User: The target is a bacterial type II toxin-antitoxin system RelE/ParE family toxin, and the starting design is a 73-residue minibinder.

Target: MAIYKTRWFNRWAKDQKLNDSSLCNAVAEMAAGLYDADLGGGLFKKRIARSGKGKRAGFRTLVATNKGDSWFFVFGFPKNERSNIDQDEKEALKKLSSELLSLTAEALETAKLKDELIEVICNEEEKVSNS

Starting design: MSKLQELIKAYEEFVKSGKKEAARLFFDGIAIIIAGRINKDFKKYGNSEKFEELVKDFPEDMKKYLKSLLEKQ

Folding the sequences together gives this model.
């Protein structure tokens, strides 16, 4: 299972103090069928509760996934700033989702190497030493 | 028209309509796709001519950024 952030999402999440552990939990919930909307094209809306702020200070994120081995966090906004994305944003995000999900493992590795795609590590700093 | 060219048109429409955050979102998304294709499609194209056709409708600042990704390989 591989979880990614776009550069846009990574910057936004840092600004909002939305940490990687919250993203890992969101993916676990989505894999169990707990998401807020299926927008089509592999694009899903997922709400993330904001730690220590109560339920009304949460975030809405847009995640591209095949619900298996690939998960891309591509967009987000605080619940109190917008109620939803508009239709032209949704349609364009669905096209982006399709393109991201079609990337080969080699392409994903290259994008990570070029710092255009950031991987989320859910097993906390675990670096399995090569045997 | 490739799916990538459709994304580029969406980016340009967001710029034109003043949706700056959406434009940045799609700029970064397109950069992932191009960066992921560098080892595969860039060497297959052989030189910049196929790259220029791929990005002919991109804004100039996006073209320059994407070329910088290619030059690092």

How does the binder sit?

Reply: Its second helix supplies most of the interface, running from target Trp8 and Phe75 toward Glu116. Its first helix lies against the target helix bearing Lys95 and Glu99, while its fourth meets target Lys114 and Glu116. All structures and outcomes here are computed, so every effect on binding is a prediction rather than a measurement.

User: What does the first round's mutation, Glu6Leu, do?

Reply: Binder Glu6, in helix 1, forms a salt bridge with target Lys95. Leucine underperforms badly in silico. No reliable pose emerges, possibly because the charge pair helps position the helix.

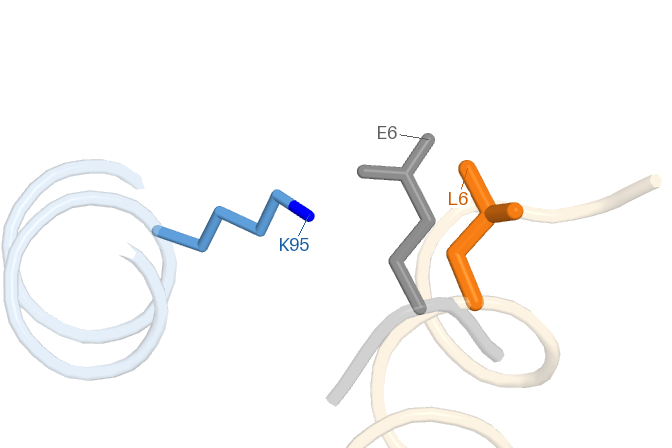
Glu6Leu beside target Lys95, with the old side chain gray, the new one orange and target residues blue. Only one of the repeated predictions is pictured each time, with dashes for its possible hydrogen bonds; only those that persist from model to model count as bonds in the text.

User: And Gly36Gln?

Reply: Gly36, in helix 2, grazes target Ala107, Thr110 and Ala111. The mutant is far inferior by the score. It cannot be placed confidently, which may mean there is little room for a side chain.

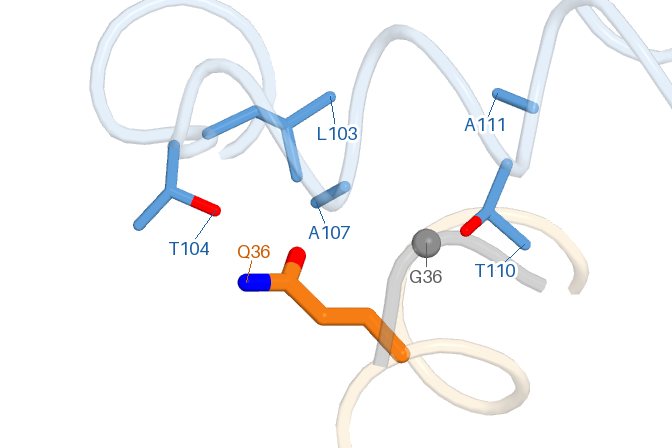
Gly36Gln with target Ala107, Thr110 and Ala111.

User: What about Glu6Met?

Reply: This again replaces the partner of target Lys95, and it underperforms heavily in silico. Methionine only brushes the lysine, and packing against target Leu93 and Glu116 thins elsewhere. Both substitutions suggest that a hydrophobic side chain cannot stand in for this charge.

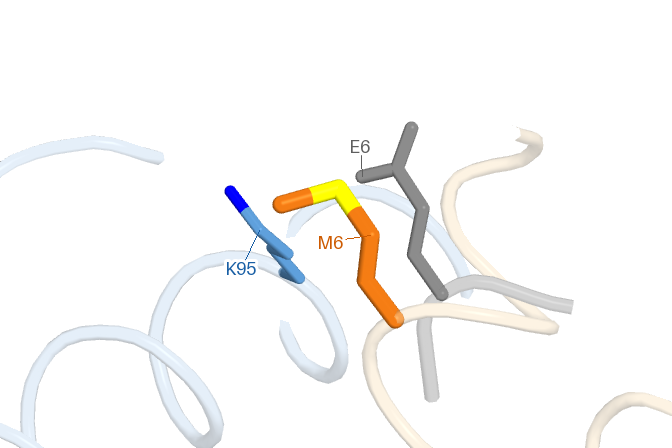
Glu6Met beside target Lys95.

User: How does Ile32Met fare?

Reply: Ile32, in helix 2, rests against target Thr6, Leu100, Glu116 and Leu117. By the score, methionine is inferior. It trades target Thr6 for Ala111, and its longer chain may fit awkwardly here.

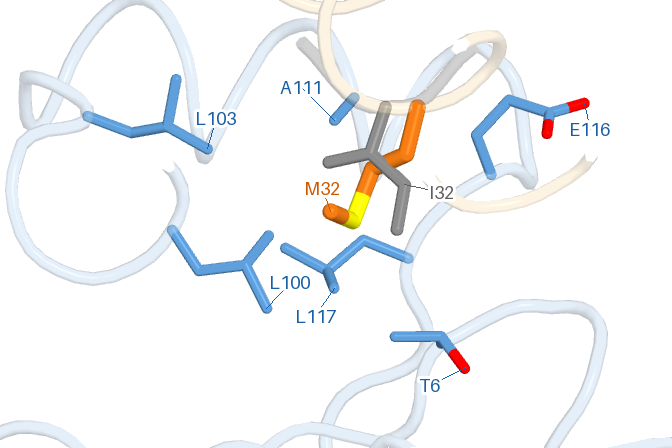
Ile32Met among target Thr6, Leu100, Ala111, Glu116 and Leu117.

User: And Ala35Glu?

Reply: Ala35, in helix 2, lies against target Lys114 and Glu116. The mutation underperforms in silico. Glutamate keeps the lysine contact but sits near the negative Glu116, so repulsion is a likely cause. Binder Asp28 also loses its hold on target Trp8.

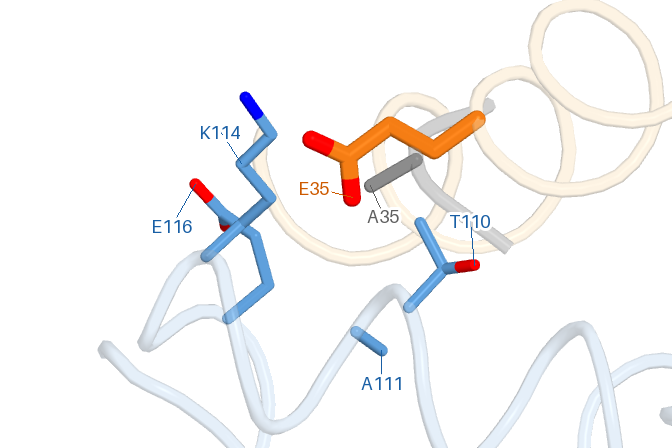
Ala35Glu near target Lys114 and Glu116.

User: What happens with Gly36Met?

Reply: The glycine lightly touches target Ala107, Thr110 and Ala111. Methionine underperforms by a wide margin in silico, leaving no dependable pose. Since polar and hydrophobic replacements fare alike, size is probably the problem.

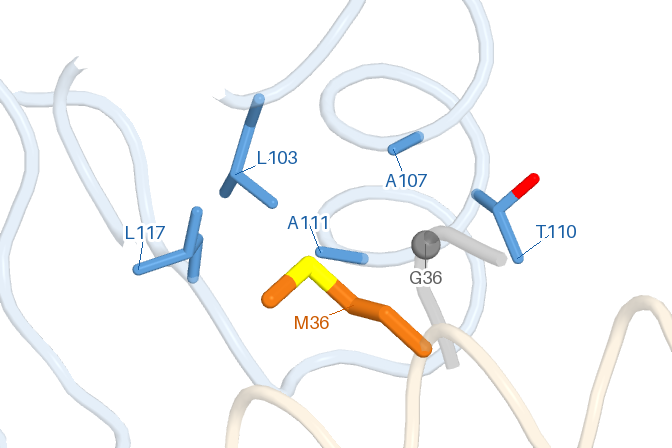
Gly36Met with target Leu103, Ala107, Thr110 and Ala111.

User: What about Arg24Glu?

Reply: Arg24, in helix 2, leans on target Trp8, close to the similarly charged target Arg11. The reversal comes out about level with the parent sequence, which is retained. Glutamate hardly reaches Trp8, while binder Glu21 and Asp28 gain salt bridges to target Arg82 and Arg11, respectively. Better charge pairing may offset lost packing.

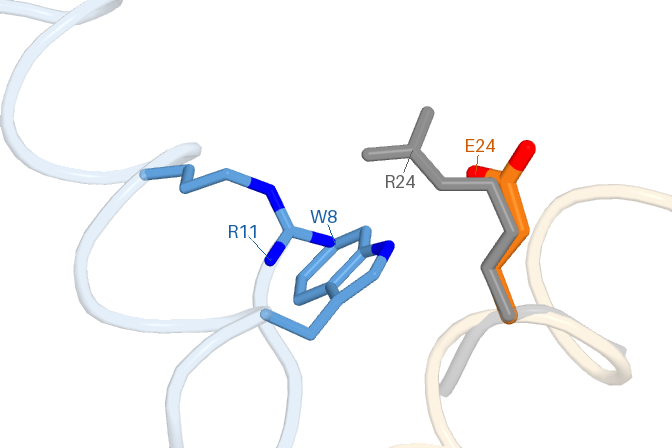
Arg24Glu beside target Trp8 and Arg11.

User: And Tyr65His?

Reply: Tyr65, in helix 4, rests on target Glu116 and hydrogen-bonds to it. The score is essentially unchanged, and tyrosine stays. Histidine makes both contacts too, so either polar ring seems adequate.

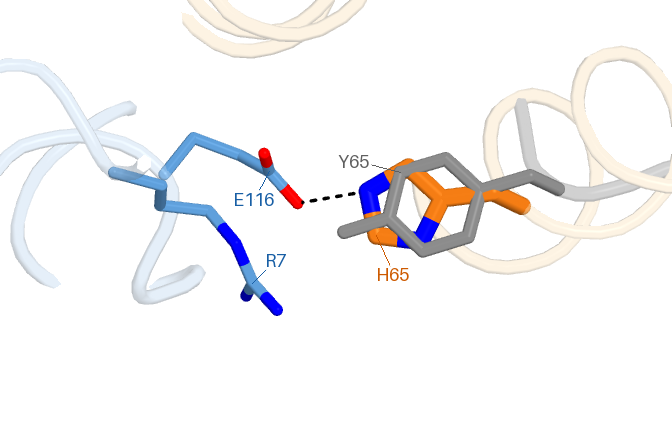
Tyr65His with target Arg7 and Glu116.

User: How does Ala35Ile do?

Reply: The alanine contacts target Lys114 and Glu116. Isoleucine roughly ties in silico and is not adopted. It keeps only the lysine contact, while binder Asn39 gains one with target Thr110, so small gains and losses may cancel.

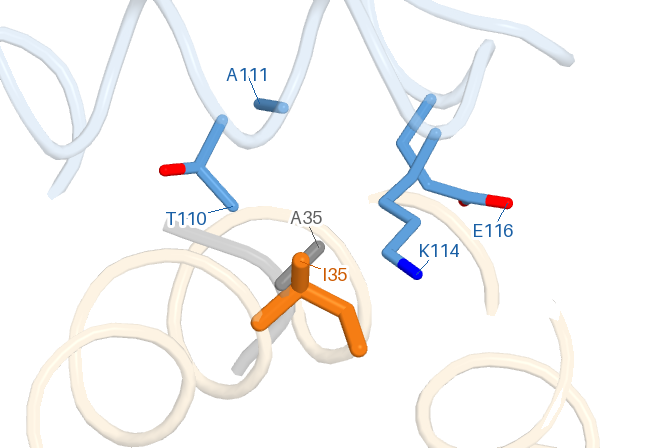
Ala35Ile near target Thr110, Lys114 and Glu116.

User: What does Glu21Lys do?

Reply: Glu21, in helix 2, hydrogen-bonds to target Trp8. Lysine is inferior by the score. It pairs with target Glu89 but gives up that hydrogen bond and approaches the positive target Arg82. Helix 1 also loses packing, suggesting an unfavorable shift in the pose.

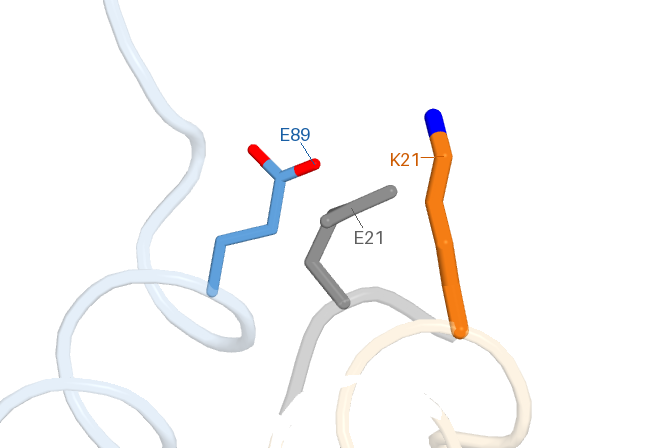
Glu21Lys near target Glu89, with the old binder laid onto the new pose.

User: And Ala35Tyr?

Reply: This replaces the methyl group against target Lys114 and Glu116, and it underperforms in silico. Tyrosine touches target Thr110 and hydrogen-bonds to Lys114, but binder Arg37 loses its salt bridge to target Glu99. The large ring may gain local contacts by nudging the helix.

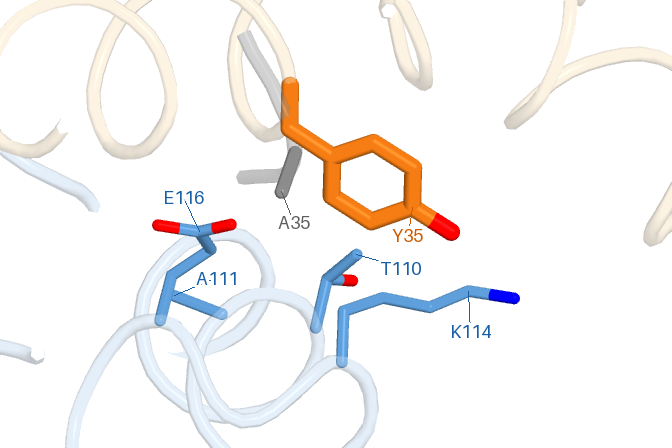
Ala35Tyr with target Thr110, Lys114 and Glu116.

User: What about Arg37Glu?

Reply: Arg37, in helix 2, makes that bridge to target Glu99. The mutant is inferior to the parent sequence by the score. Glutamate finds no lasting partner, and the missing charge pair probably explains the decline.

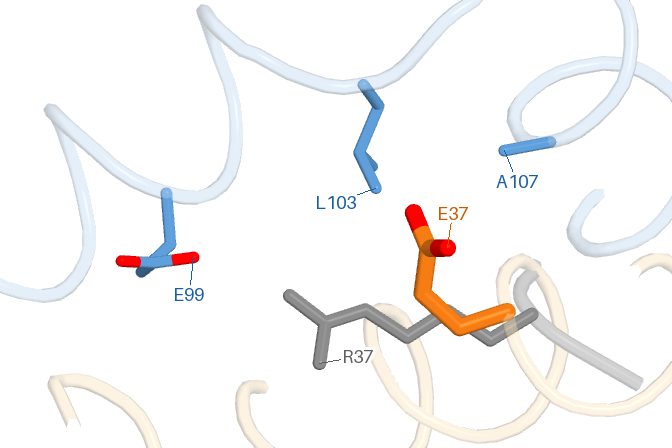
Arg37Glu near target Glu99, Leu103 and Ala107.

User: How does Ile32Ala fare?

Reply: The isoleucine touches target Thr6, Leu100, Glu116 and Leu117. Alanine outperforms it in silico, and this design becomes the parent sequence. Ala32 keeps just the Glu116 and Leu117 contacts. Elsewhere, binder Asp28 gains a salt bridge to target Arg11 and binder Lys3 reaches target Ser98, though binder Leu25 leaves target Leu93. Taken with methionine, this suggests that less bulk lets the helix settle better.

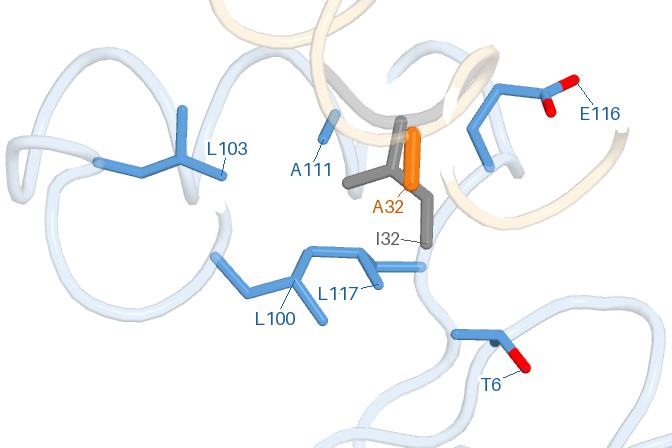
Ile32Ala among target Thr6, Leu100, Glu116 and Leu117.

User: And Lys43Arg?

Reply: Lys43 sits in a binder loop without steady target contact. The mutant performs about as well in silico as the new parent sequence and is not kept. Arginine finds no partner either, which likely explains the tie.

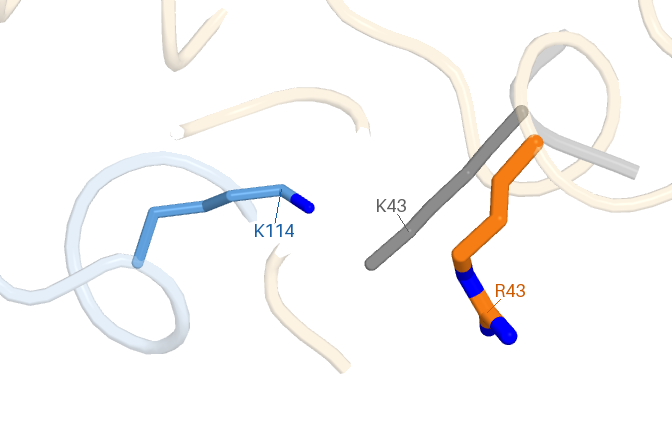
Lys43Arg with target Lys114.

User: What happens with Leu25Ile?

Reply: Leu25, in helix 2, nestles against target Trp8 and Phe75. The two versions are comparable by the score, so leucine stays. Isoleucine touches the same rings, which appear to accept either hydrophobic shape.

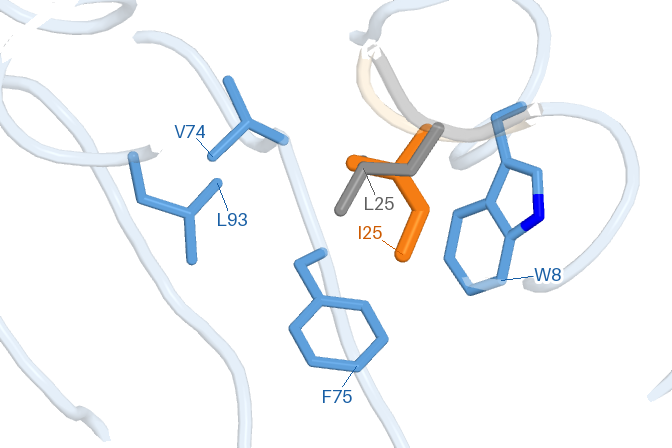
Leu25Ile among target Trp8, Val74, Phe75 and Leu93.

User: What about Leu7Tyr?

Reply: Leu7, in helix 1, tucks against target Lys95, Leu96 and Glu99. Tyrosine is greatly inferior by the score. The binder's placement becomes uncertain, perhaps because the larger, polar-tipped ring cannot fit between the helices.

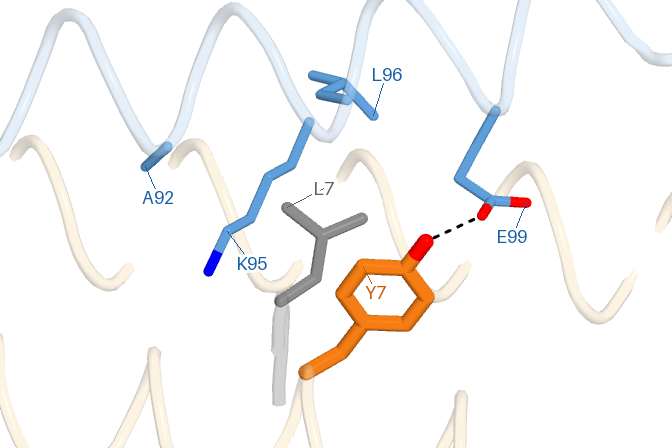
Leu7Tyr with target Ala92, Lys95, Leu96 and Glu99.

User: And Phe14Asn?

Reply: Phe14, in helix 1, lies against target Asp88 and Glu89. In silico, the mutant outperforms the parent sequence and replaces it. Asparagine makes no steady target contact, while binder Lys72 gains packing on target Lys114 and binder Phe26 loses target Leu96. Removing a hydrophobic ring from an acidic patch may help, but the contacts do not clearly explain the gain.

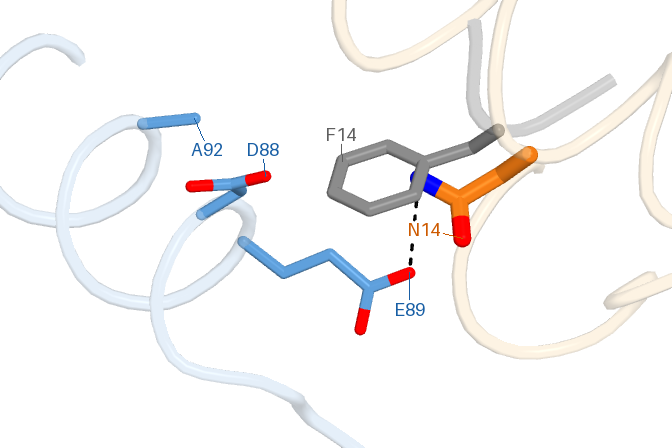
Phe14Asn near target Asp88, Glu89 and Ala92.

User: Which design is best overall?

Reply: The one carrying Ile32Ala and Phe14Asn. It outperforms the starting design in silico, and its interface is predicted with confidence.

Final design: MSKLQELIKAYEENVKSGKKEAARLFFDGIAAIIAGRINKDFKKYGNSEKFEELVKDFPEDMKKYLKSLLEKQ

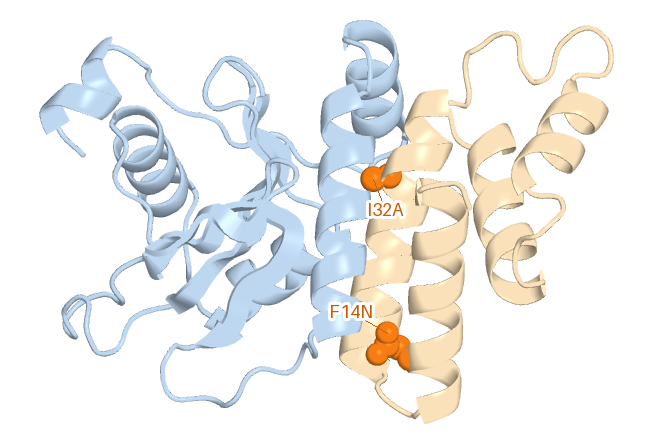
The whole final complex, with the target pale blue, the binder pale orange and the side chains of binder Asn14 and Ala32 as orange spheres.

User: What does this target want from a binder?

Reply: The predictions favor a compact hydrophobic center flanked by matched charges. Binder Leu7 fits against target Leu96, and leucine or isoleucine at binder position 25 covers target Trp8 and Phe75. Binder Glu6 and Arg37 pair with target Lys95 and Glu99, respectively. Glutamate is preferred to lysine at binder position 21, and tyrosine or histidine at 65 can hydrogen-bond to target Glu116. Binder Phe26 and Ile33 add modeled packing, and binder Asp28 bridges target Arg7 and Arg11, though no round tests those three.

Elsewhere on the binder, the predictions favor alanine at 32, alanine or isoleucine at 35, glycine at 36 and asparagine over phenylalanine at 14. They disfavor long side chains at 32 or 36, tyrosine at 7 or 35, an acid at 35, and losing the salt bridges at 6 and 37.